The target is bacterial NrdH-redoxin.

Target sequence: MLNLYCATWCPDCKATVAYLNDKKISYNYIDIEKQPEDIVQKVVEVNGGDDWSVPTFENNGKWIGGQNFSKNKIPEYLKEIGI

Starting nanobody sequence: DVQLVESGGGLVQAGGSLGLSCAASGTSFYVAGMGWYRQAPGKQREMVATSSRYRPDIYADSAKGRFTISRDNAKNTVYLQMNSLKPEDTAVYYCNYLILTETGVYEDYWGQGTQVTVSS

The two are predicted to dock like this:
Amino acid sequence: MLNLYCATWCPDCKATVAYLNDKKISYNYIDIEKQPEDIVQKVVEVNGGDDWSVPTFENNGKWIGGQNFSKNKIPEYLKEIGI
Amino acid sequence: DVQLVESGGGLVQAGGSLGLSCAASGTSFYVAGMGWYRQAPGKQREMVATSSRYRPDIYADSAKGRFTISRDNAKNTVYLQMNSLKPEDTAVYYCNYLILTETGVYEDYWGQGTQVTVSS
Repeated sequence: MLNLYCATWCPDCKATVAYLNDKKISYNYIDIEKQPEDIVQKVVEVNGGDDWSVPTFENNGKWIGGQNFSKNKIPEYLKEIGI
Repeated sequence: DVQLVESGGGLVQAGGSLGLSCAASGTSFYVAGMGWYRQAPGKQREMVATSSRYRPDIYADSAKGRFTISRDNAKNTVYLQMNSLKPEDTAVYYCNYLILTETGVYEDYWGQGTQVTVSS
């Protein structure tokens, strides 16, 4: 099941949620600003190690970070992590 | 293809010590992070300690002062030294590697788990 790491104020996250809802794709919404430090560290790592970025996508241990996010590529991101 | 091999679990009396190790092998991968997690019967898996190339090691509150994570990057091996063990440390311990593979996607790899049992 898709785990979507987001911030509630982030426009790219809002666009991603709108896309997932429109396509009726199930997901868990995870607020990155409310997570314990080990989860934040993992999101930082999948974004190259300097800081976290959102939206970050995870499914079954496969991760795509948000550093180069484009809403037009959401279908590609989902395919790459097995959705 | 990445394979993880865990070792070091077993039965120990309260107050005792155990060292765990986990080696990753395979081709064409970059290790972004390493960690130890545990799961006791009827509980959710929880973080014990994590190590990253970019940030200081992180410990669960229950592990601080008693457990030490260390790593040998040349051997792609992570260690967990556990001292002053308590019965509540009884769990299956899993190593976790976060790896960037040739596909450009980051992947979690998990060991099969090693049982640690601490008797009172």

All structures, and the effects of all mutations, are inferred from computational predictions rather than measured.

After the first mutation, V105R, the binder is predicted to gain affinity over the starting design. The valine, in CDR3, rests against target K62. Arginine instead lies along target I64 and E80 and forms a salt bridge with E80, so either its reach or its charge could be responsible. Elsewhere, binder R55 gains a hydrogen bond to the backbone of target D50, and binder L98 meets target K42. This variant becomes the baseline, the design on which the next step builds and against which it is judged.

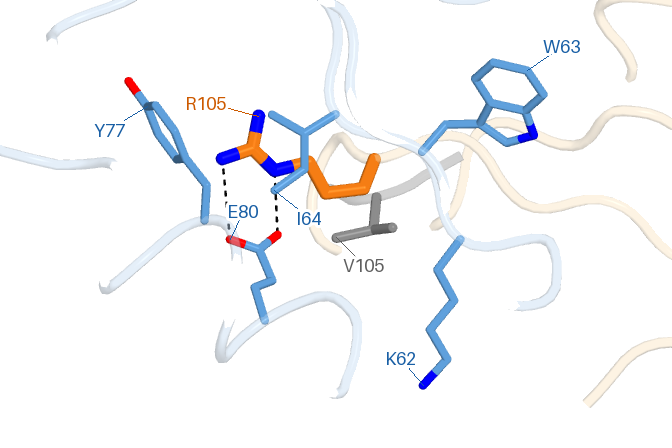
V105R, with the old side chain in gray, the new one in orange, and target K62, I64 and E80 among the residues in blue. In every panel, a dashed line is a polar contact in that particular model; the text follows the consensus of the predictions, so the two can differ.

D108S, also in CDR3, likely disfavors complex formation strongly. The aspartate makes a salt bridge with target K42 and a hydrogen bond to target W63, while its backbone pairs with that of target G61. With serine, no reliable complex emerges, which suggests that the carboxylate is an anchor despite the like charge of target E58 nearby. The baseline keeps D108.

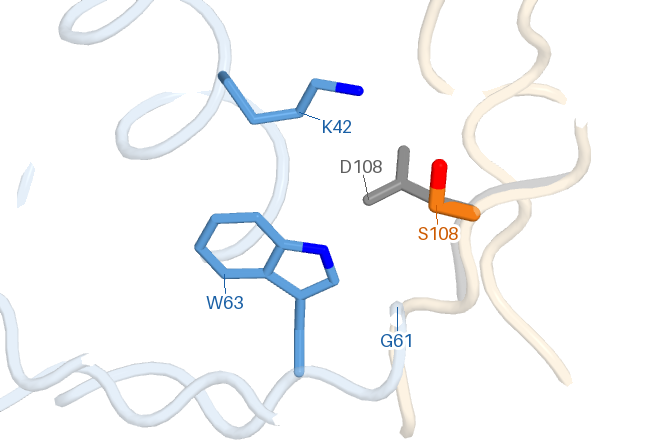
D108S laid onto the earlier pose, beside target K42, G61 and W63.

The next step changes the binder by R105Y, and the predicted outcome is a large decline in binding. Tyrosine still touches target I64 and E80, but the salt bridge is gone. The lost charge may matter, or a rigid ring may follow this surface less well than a flexible chain. Arginine stays.

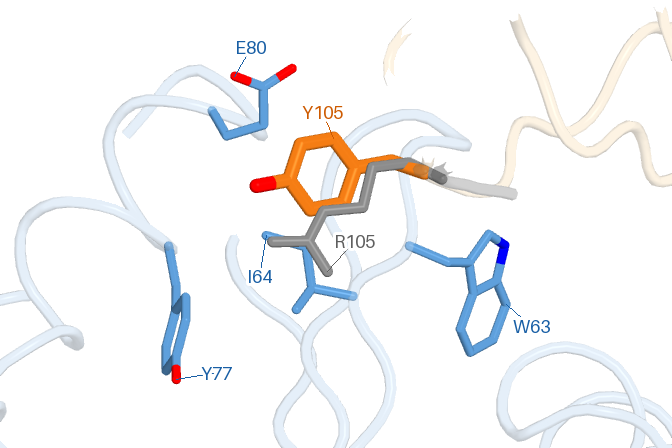
R105Y beside target I64, Y77 and E80.

For binding to the target, S52G in CDR2 is predicted to be beneficial. Serine contacts target Q41 and hydrogen-bonds to target E45, whereas glycine only grazes E45. Binder R55, however, exchanges its bond to the target D50 backbone for a salt bridge with E45. Removing one side chain plausibly lets a neighbor make a better pairing. The baseline now carries S52G/V105R.

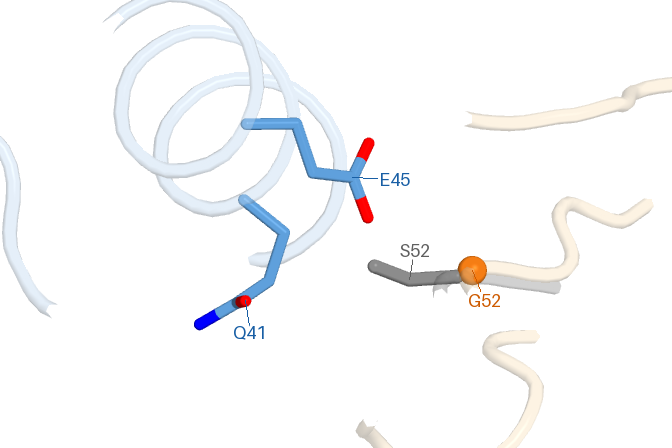
S52G beside target Q41 and E45.

After L98M in CDR3, the binder is expected to lose affinity relative to this baseline. Leucine sits against K42, E45 and V46 on a target helix. Methionine keeps K42 and V46 but trades E45 for target W63. Both side chains are nonpolar, so the branched shape of leucine probably fits the helix better, and it is retained.

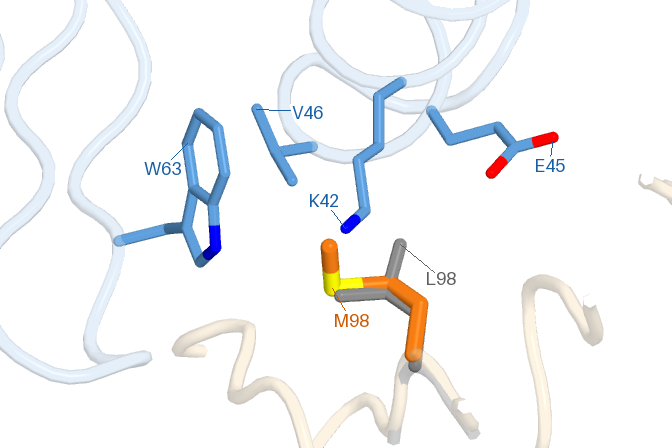
L98M among target K42, E45, V46 and W63.

I58K, in CDR2, likely weighs heavily against complex formation. Isoleucine lies across target E37, D38 and Q41. Lysine might seem a natural partner for the two acids, yet the variant has no dependable placement on the target and is dropped. The site may rely on nonpolar contact with the carbon portions of these polar residues.

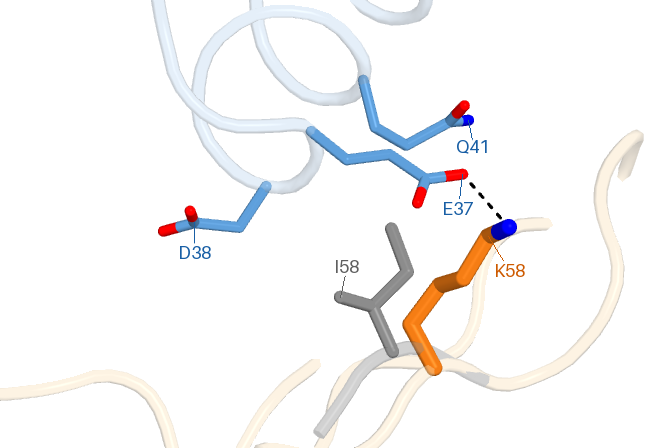
I58K beside target E37, D38 and Q41.

The binder next receives R105A, and modelled binding declines sharply. Alanine loses both the contact with target I64 and the salt bridge, and scarcely reaches target E80. A methyl group appears too short for this position, so the baseline stands.

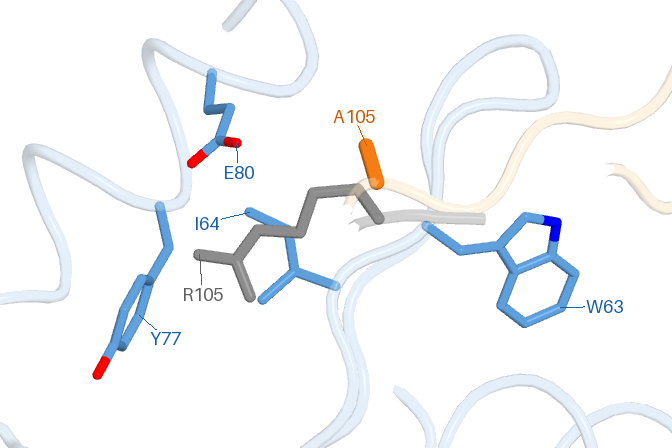
R105A near target I64, Y77 and E80.

For predicted binding, A32Y in CDR1 is highly detrimental. Alanine only brushes target E45, while tyrosine presses against it and hydrogen-bonds to the backbone of target G48. Binder D108 also ceases to lie close to target E58. These seemingly favorable changes do not explain the loss, and alanine is kept.

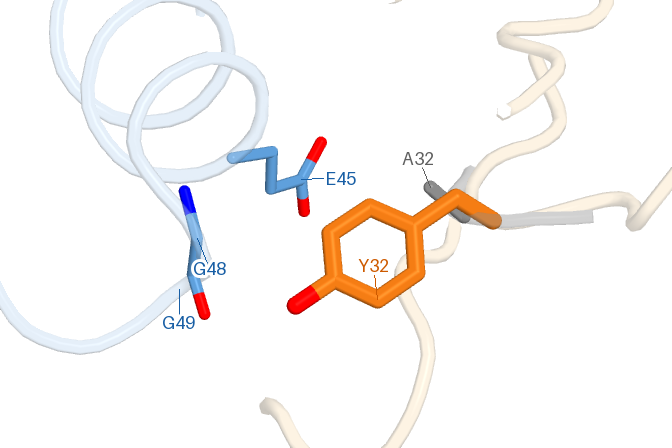
A32Y beside target E45, G48 and G49.

After Y106Q in CDR3, the binder is predicted to show a large loss in affinity. Tyrosine leans on target V46, and its backbone hydrogen-bonds to that of W63 in a target strand. Glutamine could in principle make the same backbone bond, but no well-defined complex results. The tyrosine side chain therefore seems important, and it remains.

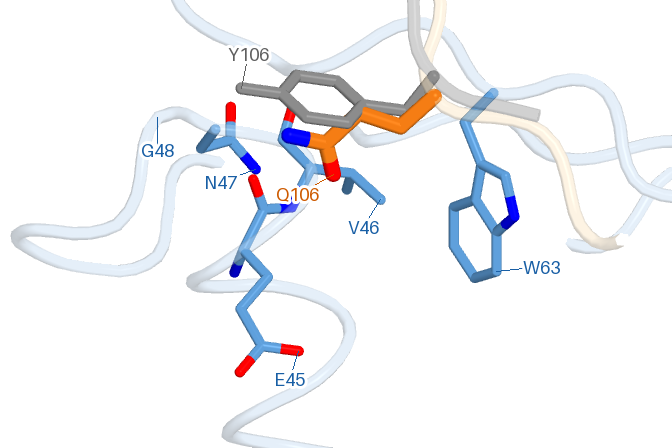
Y106Q superimposed on the earlier pose, near target V46, G48 and W63.

Y106L likely disfavors complex formation by a wide margin as well. Leucine preserves both the contact with target V46 and the backbone bond to target W63, so the contacts alone do not account for the result. The broad aromatic ring may cover the surface or support the loop in a way that leucine cannot. The baseline is unchanged.

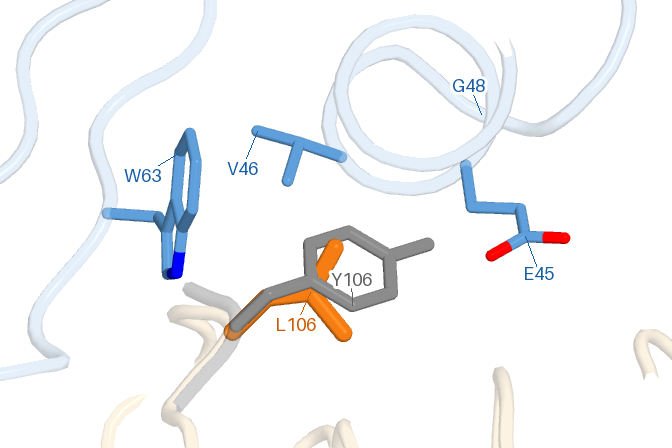
Y106L near target V46, G48 and W63.

The following step introduces R105S, and the computed outcome for binding is a steep decline. Serine hydrogen-bonds to target E80 but gives up the salt bridge and the packing along target I64 and E80. One short polar link is apparently no substitute for a long side chain, and the mutation is discarded.

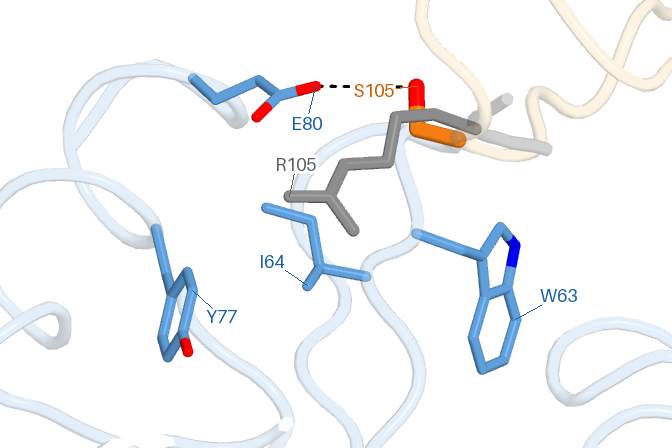
R105S beside target I64, Y77 and E80.

For binding to the target, D108H is predicted to be severely detrimental. As with serine, the contacts with target K42, G61 and W63 give way to an uncertain arrangement of the two proteins. Histidine can form hydrogen bonds, but it is bulkier and lacks the negative charge that presumably holds K42. Aspartate stays.

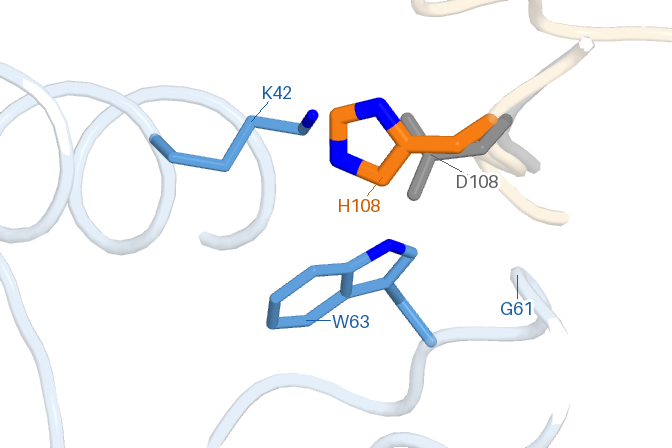
D108H laid onto the earlier pose, with target K42, G61 and W63.

After I58R, the binder is expected to fall far below the baseline in affinity. Arginine keeps contact with target E37 and Q41 and even forms a salt bridge with E37, but it leaves target D38. Binder L98 also loses target K42, and binder D108 is no longer close to target E58. Together with the lysine result, this suggests that a long cation disturbs the fit that compact isoleucine provides. Isoleucine is retained.

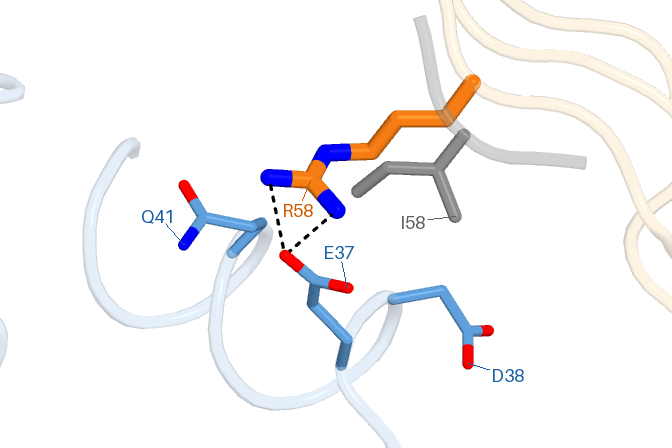
I58R beside target E37, D38 and Q41.

R105M likely leaves complex formation about unaffected. Methionine lies against target K62 and E80, with neither the salt bridge nor the contact with target I64. Positive charge thus appears dispensable. What arginine and methionine share, and valine, tyrosine, alanine and serine lack, is a long, flexible chain. With no clear gain, the baseline keeps arginine.

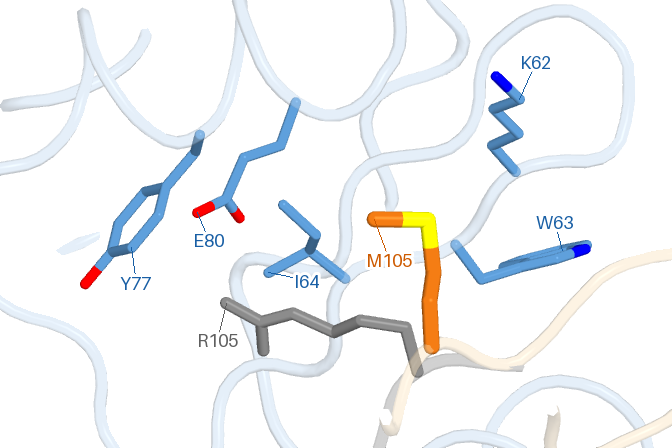
R105M among target K62, I64 and E80.

The binder is then changed by N96T in CDR3, with essentially no change in predicted binding. Asparagine hydrogen-bonds to target K42, whereas threonine makes no persistent contact with the target. That bond seems to add little, perhaps because K42 is already paired with binder D108. Asparagine remains in the baseline.

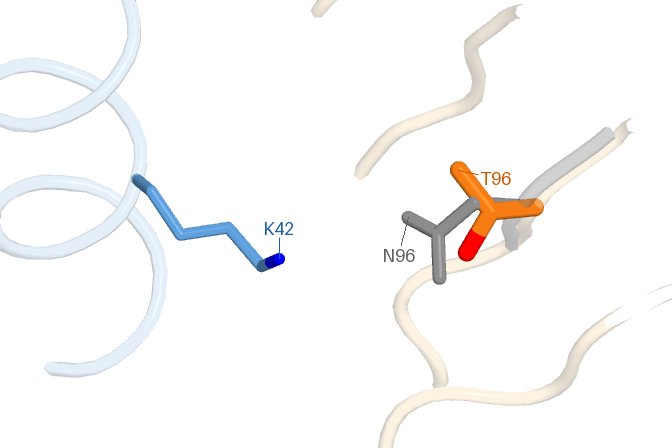
N96T near target K42.

For modelled binding, D108L is strongly detrimental. Leucine branches much as aspartate does, but its side chain can neither pair with target K42 nor hydrogen-bond to target W63, and the binder finds no convincing position. All three replacements point to a need for the carboxylate, which is kept.

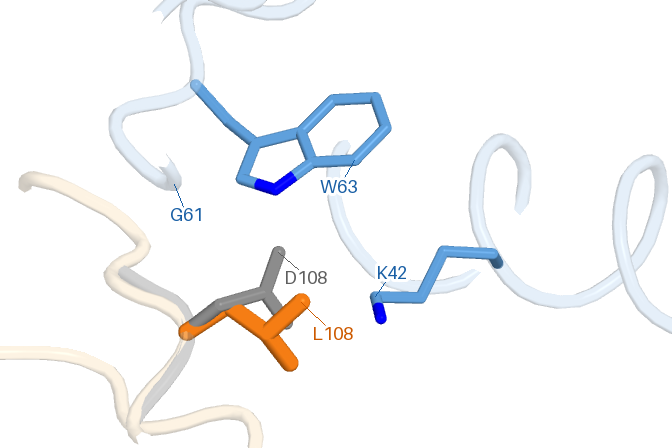
D108L superimposed on the earlier pose, beside target K42, G61 and W63.

After Y106K, the binder is predicted to lose much of its affinity. Where tyrosine engages target V46 and W63, lysine yields no trustworthy model of the complex. Polar, aliphatic and charged replacements all fare poorly here, which supports a role for the aromatic ring. Tyrosine stays.

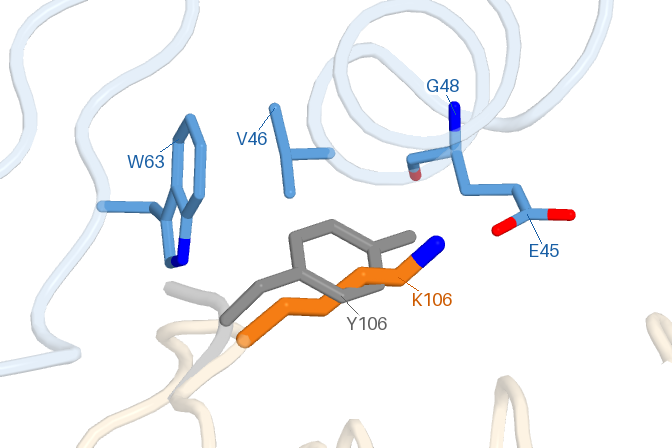
Y106K laid onto the earlier pose, near target E45, V46 and W63.

L98I likely disfavors complex formation. Of the three target residues that leucine touches, isoleucine keeps K42 and loses E45 and V46, and the hydrogen bond from binder N96 to K42 also disappears. Moving the branch closer to the backbone probably spoils the fit to the helix. As with methionine, being nonpolar is not enough, and leucine is retained.

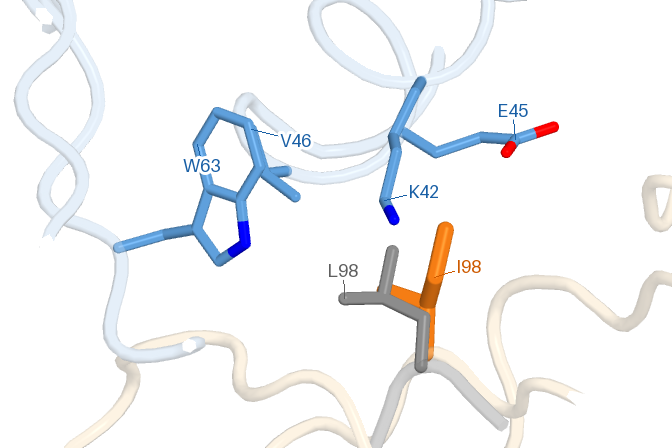
L98I among target K42, E45, V46 and W63.

A step in CDR3 introduces E107M, and the expected outcome is a large decline in binding. Both side chains rest against target K62, so the contacts leave the result unexplained. Glutamate may benefit from attraction to the lysine even without a salt bridge. The mutation is not adopted.

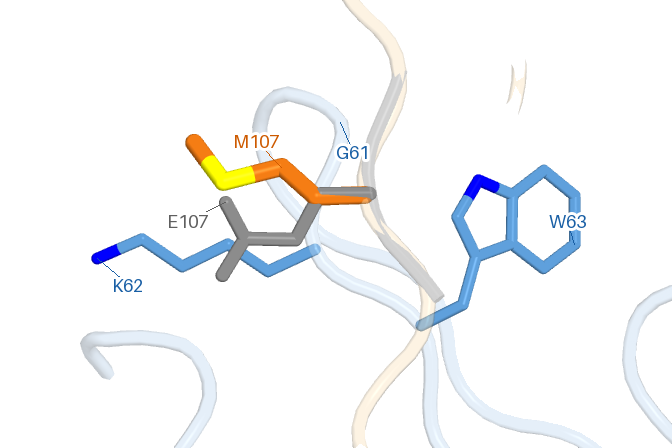
E107M beside target G61, K62 and W63.

The best design overall is S52G/V105R, which has a confidently modelled interface and is predicted to bind far better than the starting nanobody.

Final sequence: DVQLVESGGGLVQAGGSLGLSCAASGTSFYVAGMGWYRQAPGKQREMVATSGRYRPDIYADSAKGRFTISRDNAKNTVYLQMNSLKPEDTAVYYCNYLILTETGRYEDYWGQGTQVTVSS

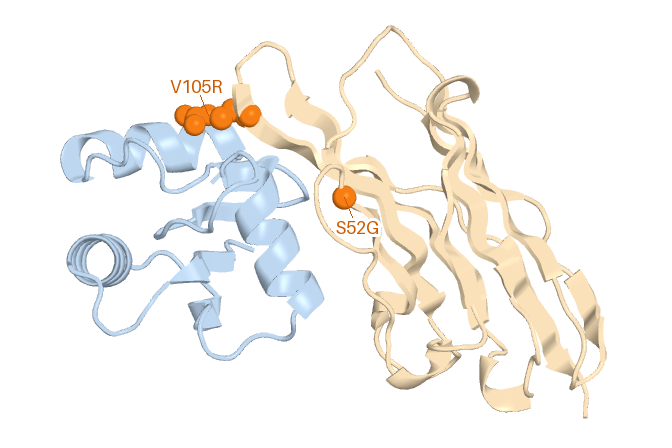
The whole final complex, with the target in pale blue, the binder in pale orange and the S52G/V105R changes as orange spheres.

The predictions favor a binder whose CDR3 carries much of the interface. Position 108 needs aspartate to engage target K42 and W63, position 106 prefers tyrosine against target V46, and position 107 does better with glutamate than methionine beside target K62. Position 105 calls for a long, flexible side chain that reaches target E80, with arginine and methionine about equal. Leucine fits best at 98, while 96 tolerates the loss of its hydrogen bond. In CDR2, the predictions favor isoleucine at 58 and glycine at 52, the latter accompanied by a salt bridge from binder R55 to target E45.

They argue against short or aromatic side chains at binder position 105, tyrosine at 32, loss of the ring at 106 or the acid at 108, and long cations at 58, despite the acidic patch opposite. On this target, an added hydrogen bond or salt bridge appears to help only when the side chain also fits.